The starting design was a 118-residue nanobody (VHH) modeled against a bacterial glyoxalase/bleomycin resistance protein/dioxygenase.

Target sequence: MDYKFSHIGIPTTENKNWDGFYEPGKIHYTEFNKDEYSIEWVKFDADSPMPELMRTVPHVAYFVDNMEDALQGKDILVDTFSPAEGVRVAFIKHNGTPVEFMEVKE

Starting nanobody: EVQLVESGGGLVQPGRSLTLSCAASGFIFRKAIMGWYRQAPGKQRELVAAIYLFVTNYADSVKGRFTISRDNAKNSIYLQMNSLRPEDTALYYCAAREGFYSPDDSYWGQGTQVTVSS

Folding the sequences together gives this model.
């Protein structure tokens, strides 16, 4: 599996100038590709359904060519969902750390 | 002010090649998501190819025939189109997005016509 670095997600309780809001996860976010250091700042509303680990620990994200292959044998934290058209993401737990896989399709 | 200027379109015979170019200005090019879209008469605009950093994505209909590339020093992207078919006939647009998830910062060029005909 070829993992290509995408971004680092850092959870925060501070209000920032958010670029968007992912309603199903109750996640306010900044666009990582606008950031000089490829950081995605995220803030979870109190009623977010996302796991505590994701809401409290920074994650590292990688592009993968095939989500199903990437997830094989992994400790799945959040199973595959689509935050935007043409994009699927999933989170695994790796040594207590959330790791995000991102699959981009047409 | 954001500008995207396409060039390189034309009339070519089936089986031939063309290279499209898009020169960009007015945004941070190296971090933008860049792409080529096309629209044939009576059809909806469709993604042809996209590039973000070193990650590329292609429509199934062009995979193996078209190659997107970027040159950050020239603020440009290219589309190498090989083995052209009549169904590739379309107006080809360069597009840029500054946000990965949000289309609100999307920019479009005027398009360059590619016509594949004998």
């Amino acid at each position: 599996m070829d993992y290509k670095f995408s971004h680092i997600g850092i959870p925060t309780t501070e209000n920032k100038n958010w670029d968007g809001f992912y309603e199903p996860g109750k996640i306010h976010y900044t666009e990582f590709n606008k950031d000089e250091y490829s950081i995605e700042w995220v803030k979870f509303d109190a009623d977010s359904p996302m796991p505590e680990l994701m809401r409290t620990v920074p994650h590292v994200a990688y592009f993968v060519d095939n989500m199903e292959d990437a997830l094989q044998g992994k400790d799945i934290l959040v199973d595959t969902f689509s935050p935007a058209e043409g994009v699927r993401v999933a989170f695994i737990k790796h040594n207590g750390t959330p790791v995000e896989f991102m699959e981009v399709k047409e | 002010e954001v500008q995207l200027v396409e060039s390189g379109g034309g009339l070519v015979q089936p089986g031939r090649s063309l290279t499209l170019s898009c020169a960009a200005s007015g945004f941070i090019f190296r971090k933008a998501i860049m792409g080529w879209y096309r629209q044939a008469p009576g059809k909806q605009r469709e993604l042809v190819a996209a590039i973000y950093l070193f990650v590329t994505n292609y429509a199934d209909s062009v995979k193996g025939r078209f190659t997107i590339s970027r040159d950050n020093a020239k603020n440009s992207i290219y589309l190498q189109m090989n083995s052209l078919r009549p169904e590739d006939t379309a107006l080809y647009y360069c597009a840029a997005r500054e946000g990965f998830y949000s289309p609100d910062d999307s920019y479009w060029g005027q398009g360059t016509q590619v016509t594949v005909s004998s």

Residues are numbered sequentially along each chain, not by an antibody scheme. All structures were predicted, and each outcome came from comparing computed interfaces rather than from measurement.

In the binder's CDR3, F100 rested against target F32, F63, V87 and M102, while Y101 lay among target Y29, E31, F32, P83, A84 and M102. The loop made backbone hydrogen bonds to target E31 and N33, and its D105 formed a salt bridge with target K34. From CDR1, K31 reached target N33, D35 and S38, and from CDR2, Y52 and V55 both met target F63.

Each mutant was built on the best design so far, called the parent sequence, and compared with it.

## Mutant 1: S102R

When S102R was modeled, the complex with the target was essentially unaffected. The arginine kept serine's backbone hydrogen bond to target E31 and also reached target D19, touching it and bonding to its backbone. These additions brought no clear gain, and the parent sequence stayed as it was.

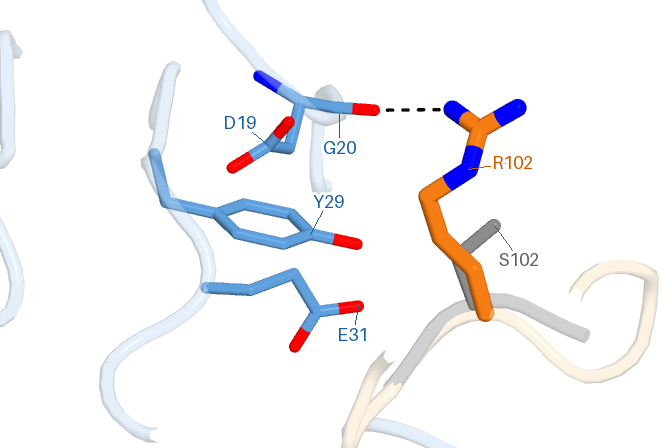
S102R, with the old side chain in gray, the new one in orange, and target D19, G20, Y29 and E31 in blue. In every panel, a dashed line is a polar contact in that particular model; the description keeps to bonds found in a majority of the models.

## Mutant 2: K31R

The modeled complex suggested that K31R left binding about the same. The backbone hydrogen bond to target N33 survived, but lysine's bonds to target D35 and S38 did not. Those bonds may have been dispensable as long as a positive charge stayed near the target's acidic D35 and E36. The edit was not kept.

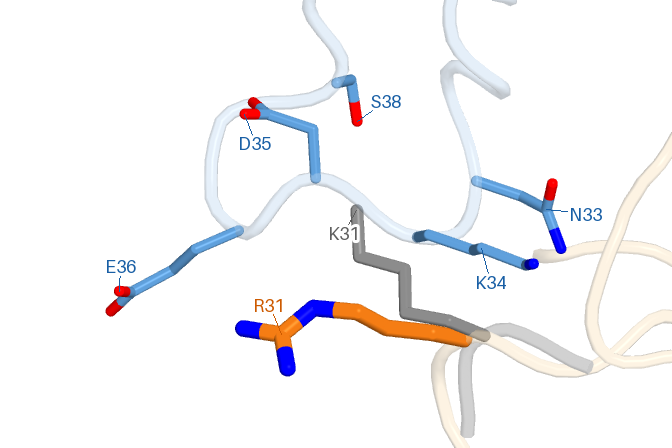
K31R beside target N33, D35, E36 and S38.

## Mutant 3: F100R

The predicted effect of F100R on binding was detrimental. Phenylalanine had covered the hydrophobic patch of target F32, F63, V87 and M102, probably a poor home for a charged side chain. The mutant could not be placed reliably, so its own contacts were unknown.

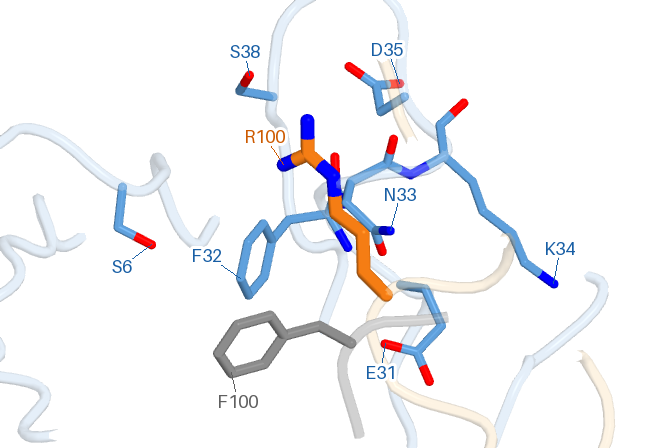
F100R laid onto the parent sequence's pose, with target E31, F32, N33 and K34.

## Mutant 4: Y101F

Carrying Y101F, the binder was predicted to bind worse than the parent sequence. The edit removed only a hydroxyl from the ring lying against target Y29, F32 and their neighbors, yet the binding mode became uncertain. Tyrosine's hydrogen bond to target E31 ran through the backbone, so the contacts did not explain the loss.

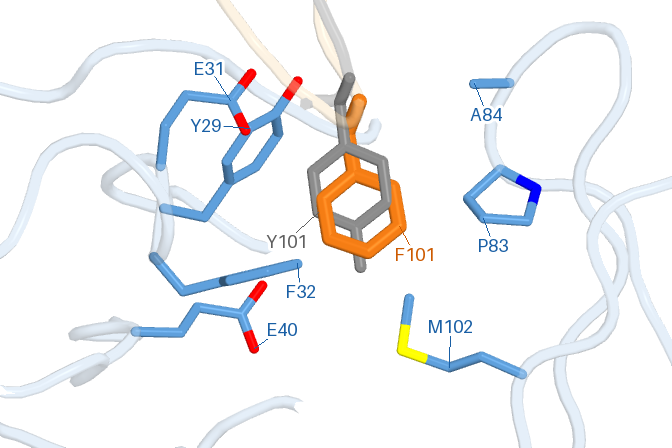
Y101F among target Y29, E31, F32, P83, A84 and M102.

## Mutant 5: K31N/N57Y/E98Y

When K31N/N57Y/E98Y was modeled, the complex was destabilized. In the parent sequence, K31 and E98 had both made backbone hydrogen bonds to target N33, while N57 only grazed the target's C-terminal end. With three simultaneous edits and no trustworthy structure, none could be singled out.

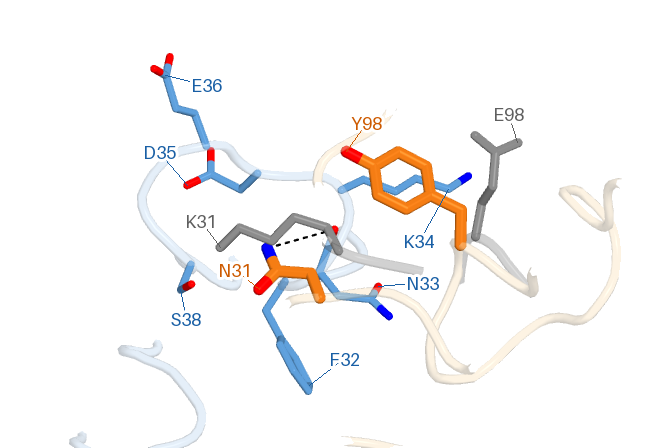
The K31N and E98Y edits near target N33, K34, D35 and S38.

## Mutant 6: Y101R

Modeling suggested that Y101R loosened binding to the target. No dependable arrangement emerged for this mutant. A flexible, charged arginine was probably a poor substitute for a flat ring set among target Y29, F32, P83 and M102. The starting design remained the parent sequence.

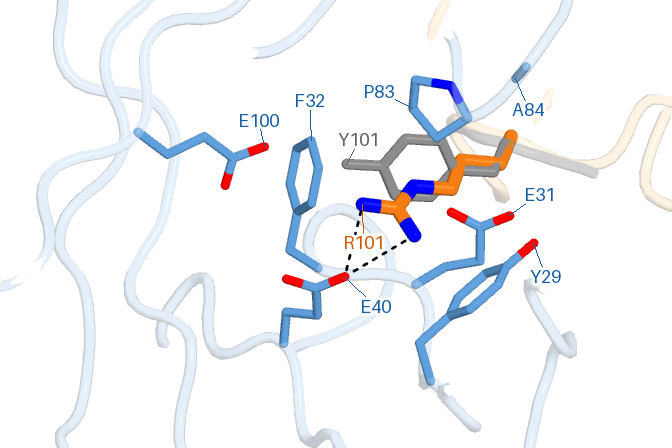
Y101R with target Y29, E31, F32, P83 and A84.

## Mutant 7: I33V/E98R/S102R

The computed effect of I33V/E98R/S102R on binding was strongly favorable, and this mutant became the parent sequence. The binder's V33 had less contact with target N33 than isoleucine had, while its K31 now leaned on that residue. R98 kept the backbone bond to target N33, R102 added a bond to the backbone of target D19, and binder V55 lost contact with target K4.

Removing an acid and adding two arginines plausibly suited a target surface bearing D19, E31 and D35. S102R had done little alone, however, and this mutant could not show how the gain was shared.

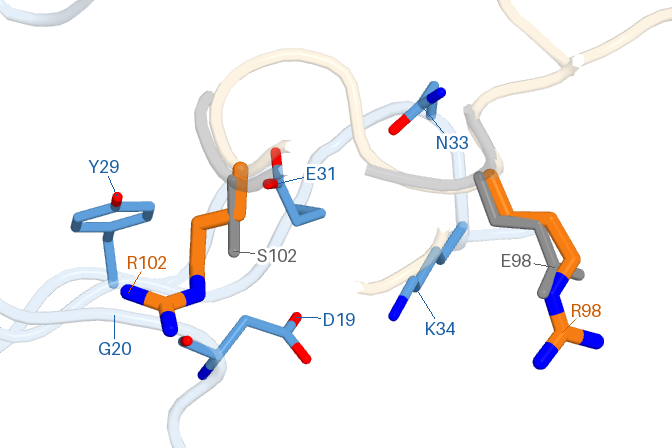
The E98R and S102R edits with target D19, G20, E31, N33 and K34.

## Mutant 8: N57V

With N57V, the binder was expected to bind better than the parent sequence. Asparagine at this CDR2 position had by now settled against target V104 and E106. Valine kept both contacts and added target K105, and the neighboring binder V55 reached target V104. A small nonpolar side chain seemed to fit this end of the target more snugly, and the edit was carried forward.

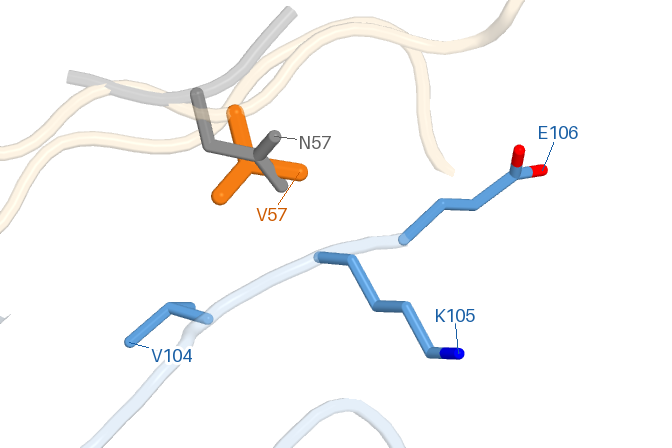
N57V against target V104, K105 and E106.

## Mutant 9: R102S

Modeling the reversion R102S gave a less stable complex. Serine held the backbone bond to target E31 but gave up arginine's bond to target D19 and the contact it now made with target G20. Arginine was therefore retained. Its value apparently depended on the other edits, since it had been neutral in the starting design.

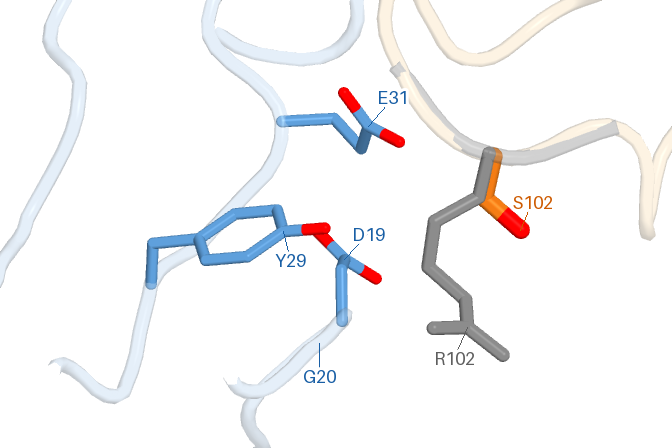
R102S near target D19, G20, Y29 and E31.

## Mutant 10: F54Y/V57T/R102E

The modeled complex suggested that F54Y/V57T/R102E greatly loosened binding. Y54 gained a hydrogen bond to the backbone of target F5, and E102 gained one to target Y29. Against that, E102 lost target D19 and G20, T57 only brushed the target's C-terminal residues, and binder Y101 lost contact with target M102. An acid near target D19 and E31 may have been costly, though the edits were not separated.

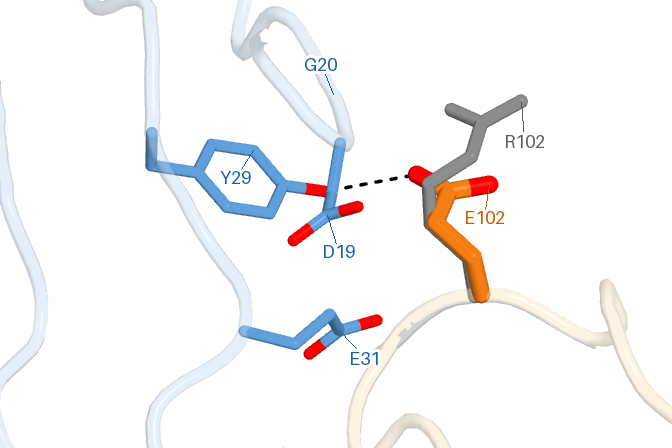
The R102E edit with target D19, G20, Y29 and E31.

## Mutant 11: G99K

The predicted effect of G99K was severely detrimental. Glycine had made only glancing contact with target E31, N33 and K34, but its neighbors on both sides formed backbone bonds to the target. The loop may have needed glycine's small size or flexibility, although the mutant's placement was too uncertain to tell.

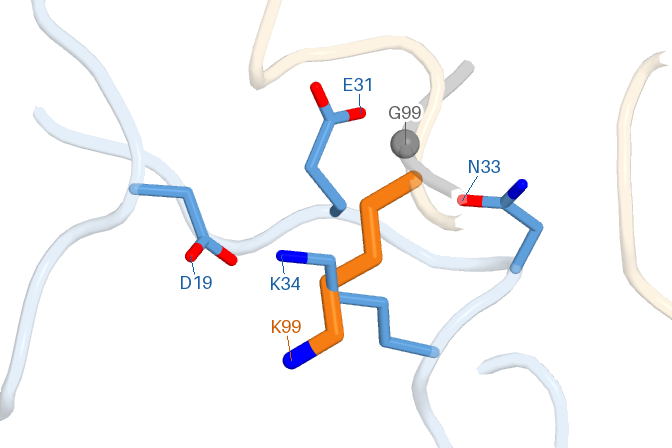
G99K laid onto the parent sequence's pose, with target D19, E31, N33 and K34.

## Mutant 12: R98E

Carrying the reversion R98E, the binder was predicted to bind less well than the parent sequence. Both residues made the same backbone bond to target N33, so direct contacts did not account for the difference. Longer-range attraction to an acidic target was one possible reason for arginine's advantage, and R98 stayed.

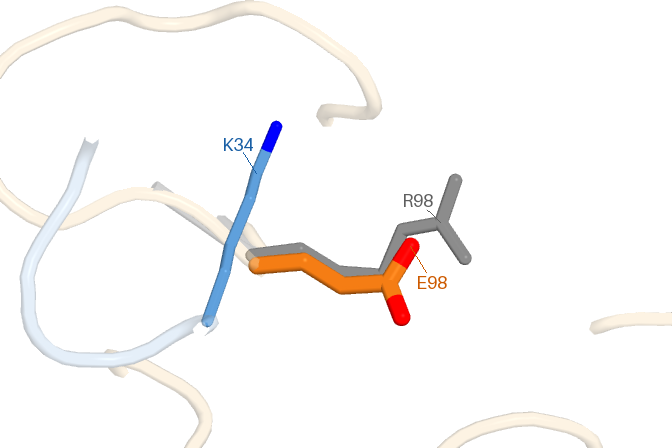
R98E beside target K34.

## Mutant 13: R102N

When R102N was modeled, the complex lost stability. Asparagine preserved the hydrogen bonds to target D19 and E31 but no longer lay against target G20. Bonding to D19 thus seemed insufficient, pointing to arginine's length or charge as the useful feature in this parent sequence.

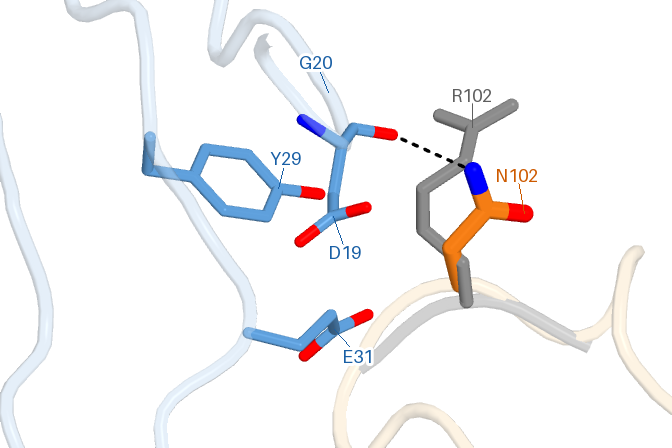
R102N alongside target D19, G20, Y29 and E31.

## Mutant 14: K31L

The model indicated that K31L weakened binding sharply. Leucine kept the backbone bond to target N33 but lost lysine's packing there and its bonds to the backbone of target D35 and E36. Farther away, binder V55 and V57 lost target V104 and K105, respectively. Since arginine had been tolerated earlier without side-chain bonds, losing the positive charge was the likelier problem.

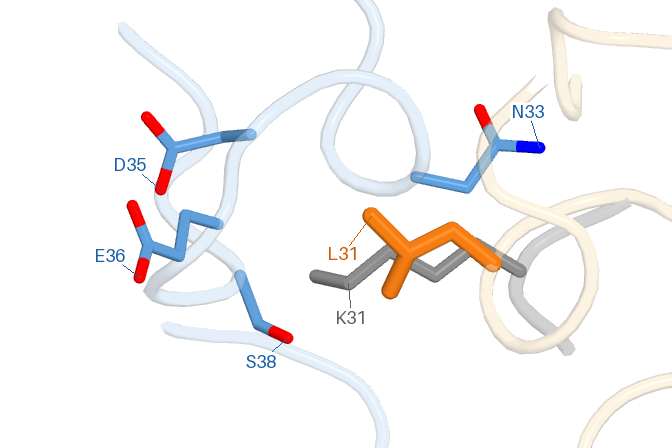
K31L next to target N33, D35, E36 and S38.

## Mutant 15: K31R/F54D/R102T

The computed effect of K31R/F54D/R102T was roughly neutral. R31 kept only the backbone bond to target N33, and D54 touched target K4 as phenylalanine had. T102 traded target D19 and G20 for contact with target Y29 and an added bond to target E31. Gains and losses may have canceled, and the parent sequence was unchanged.

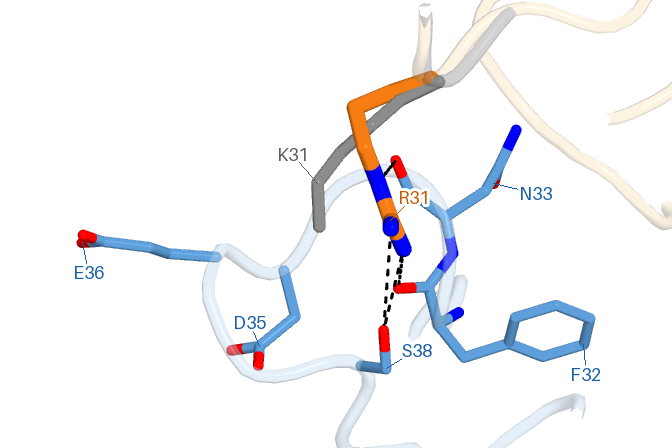
The K31R edit with target F32, N33, D35, E36 and S38.

## Mutant 16: F54D

With F54D alone, the binder was predicted to bind better than the parent sequence. Aspartate stayed against target K4 and now formed a salt bridge with it, which probably outweighed the lost contact between binder V55 and target V104. The edit was carried forward. The result also suggested that the accompanying edits had masked its benefit in the previous mutant.

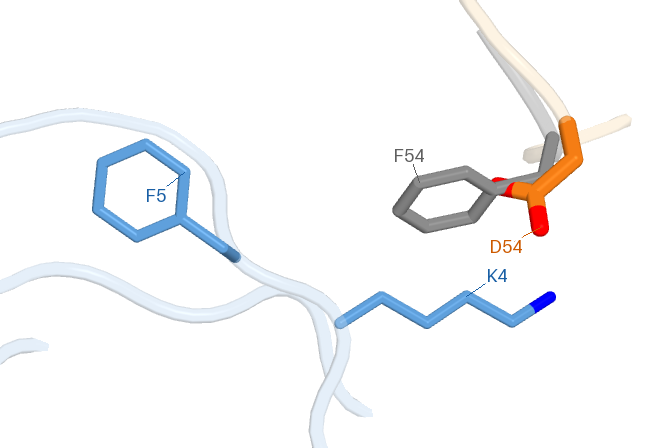
F54D beside target K4 and F5.

## Mutant 17: K31S/Y52F/F100Y

When K31S/Y52F/F100Y was modeled, the complex was strongly destabilized. S31 bonded to target N33 but no longer reached target D35, while F52 and Y100 kept the packing partners of the rings they replaced. Binder L47 and V57 also lost target E106 and K105, respectively. Losing the lysine was a plausible cause, given K31L, but either aromatic edit could have contributed.

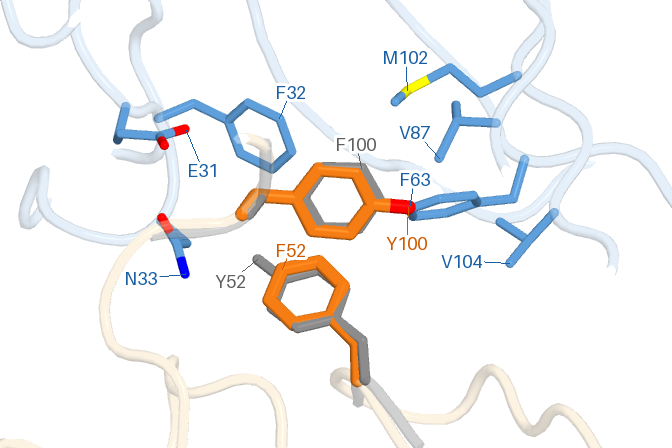
The Y52F and F100Y edits among target F32, N33, F63, V87 and M102.

## The resulting design

The best design was mutant 16, which carried I33V/F54D/N57V/E98R/S102R relative to the start. It was predicted to bind far better than the starting nanobody, and its interface was modeled with confidence.

Final sequence: EVQLVESGGGLVQPGRSLTLSCAASGFIFRKAVMGWYRQAPGKQRELVAAIYLDVTVYADSVKGRFTISRDNAKNSIYLQMNSLRPEDTALYYCAARRGFYRPDDSYWGQGTQVTVSS

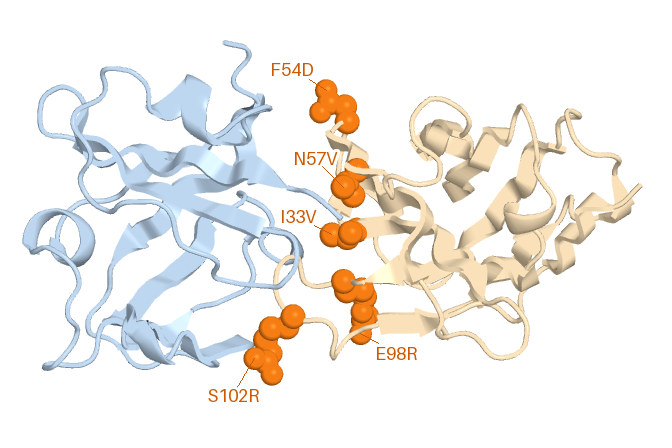
The whole final complex, with the target in pale blue, the binder in pale orange, and side chains that differ from the start as orange spheres.

## What this target wants from a binder

The predictions favored an aromatic core, with binder F100 and Y101 covering the surface around target F32 and M102, and CDR3 making backbone bonds to target E31 and N33. Arginine fared worse at either aromatic position, as did phenylalanine at 101 and, by a wide margin, lysine in place of G99. Binder Y52 and the salt bridge from D105 to target K34 persisted, but neither was tested alone.

Around that core, the models preferred positive side chains at binder positions 31, 98 and 102, although arginine at 102 helped only once other edits were present. In CDR2 they favored aspartate at 54, facing target K4, and a compact valine at 57, against the target's C-terminal end. They argued against leucine at binder position 31, glutamate at 98, and serine or asparagine at 102. Extra hydrogen bonds alone were a poor guide to predicted binding, which seemed to depend more on keeping the aromatic core intact and matching the charges around it.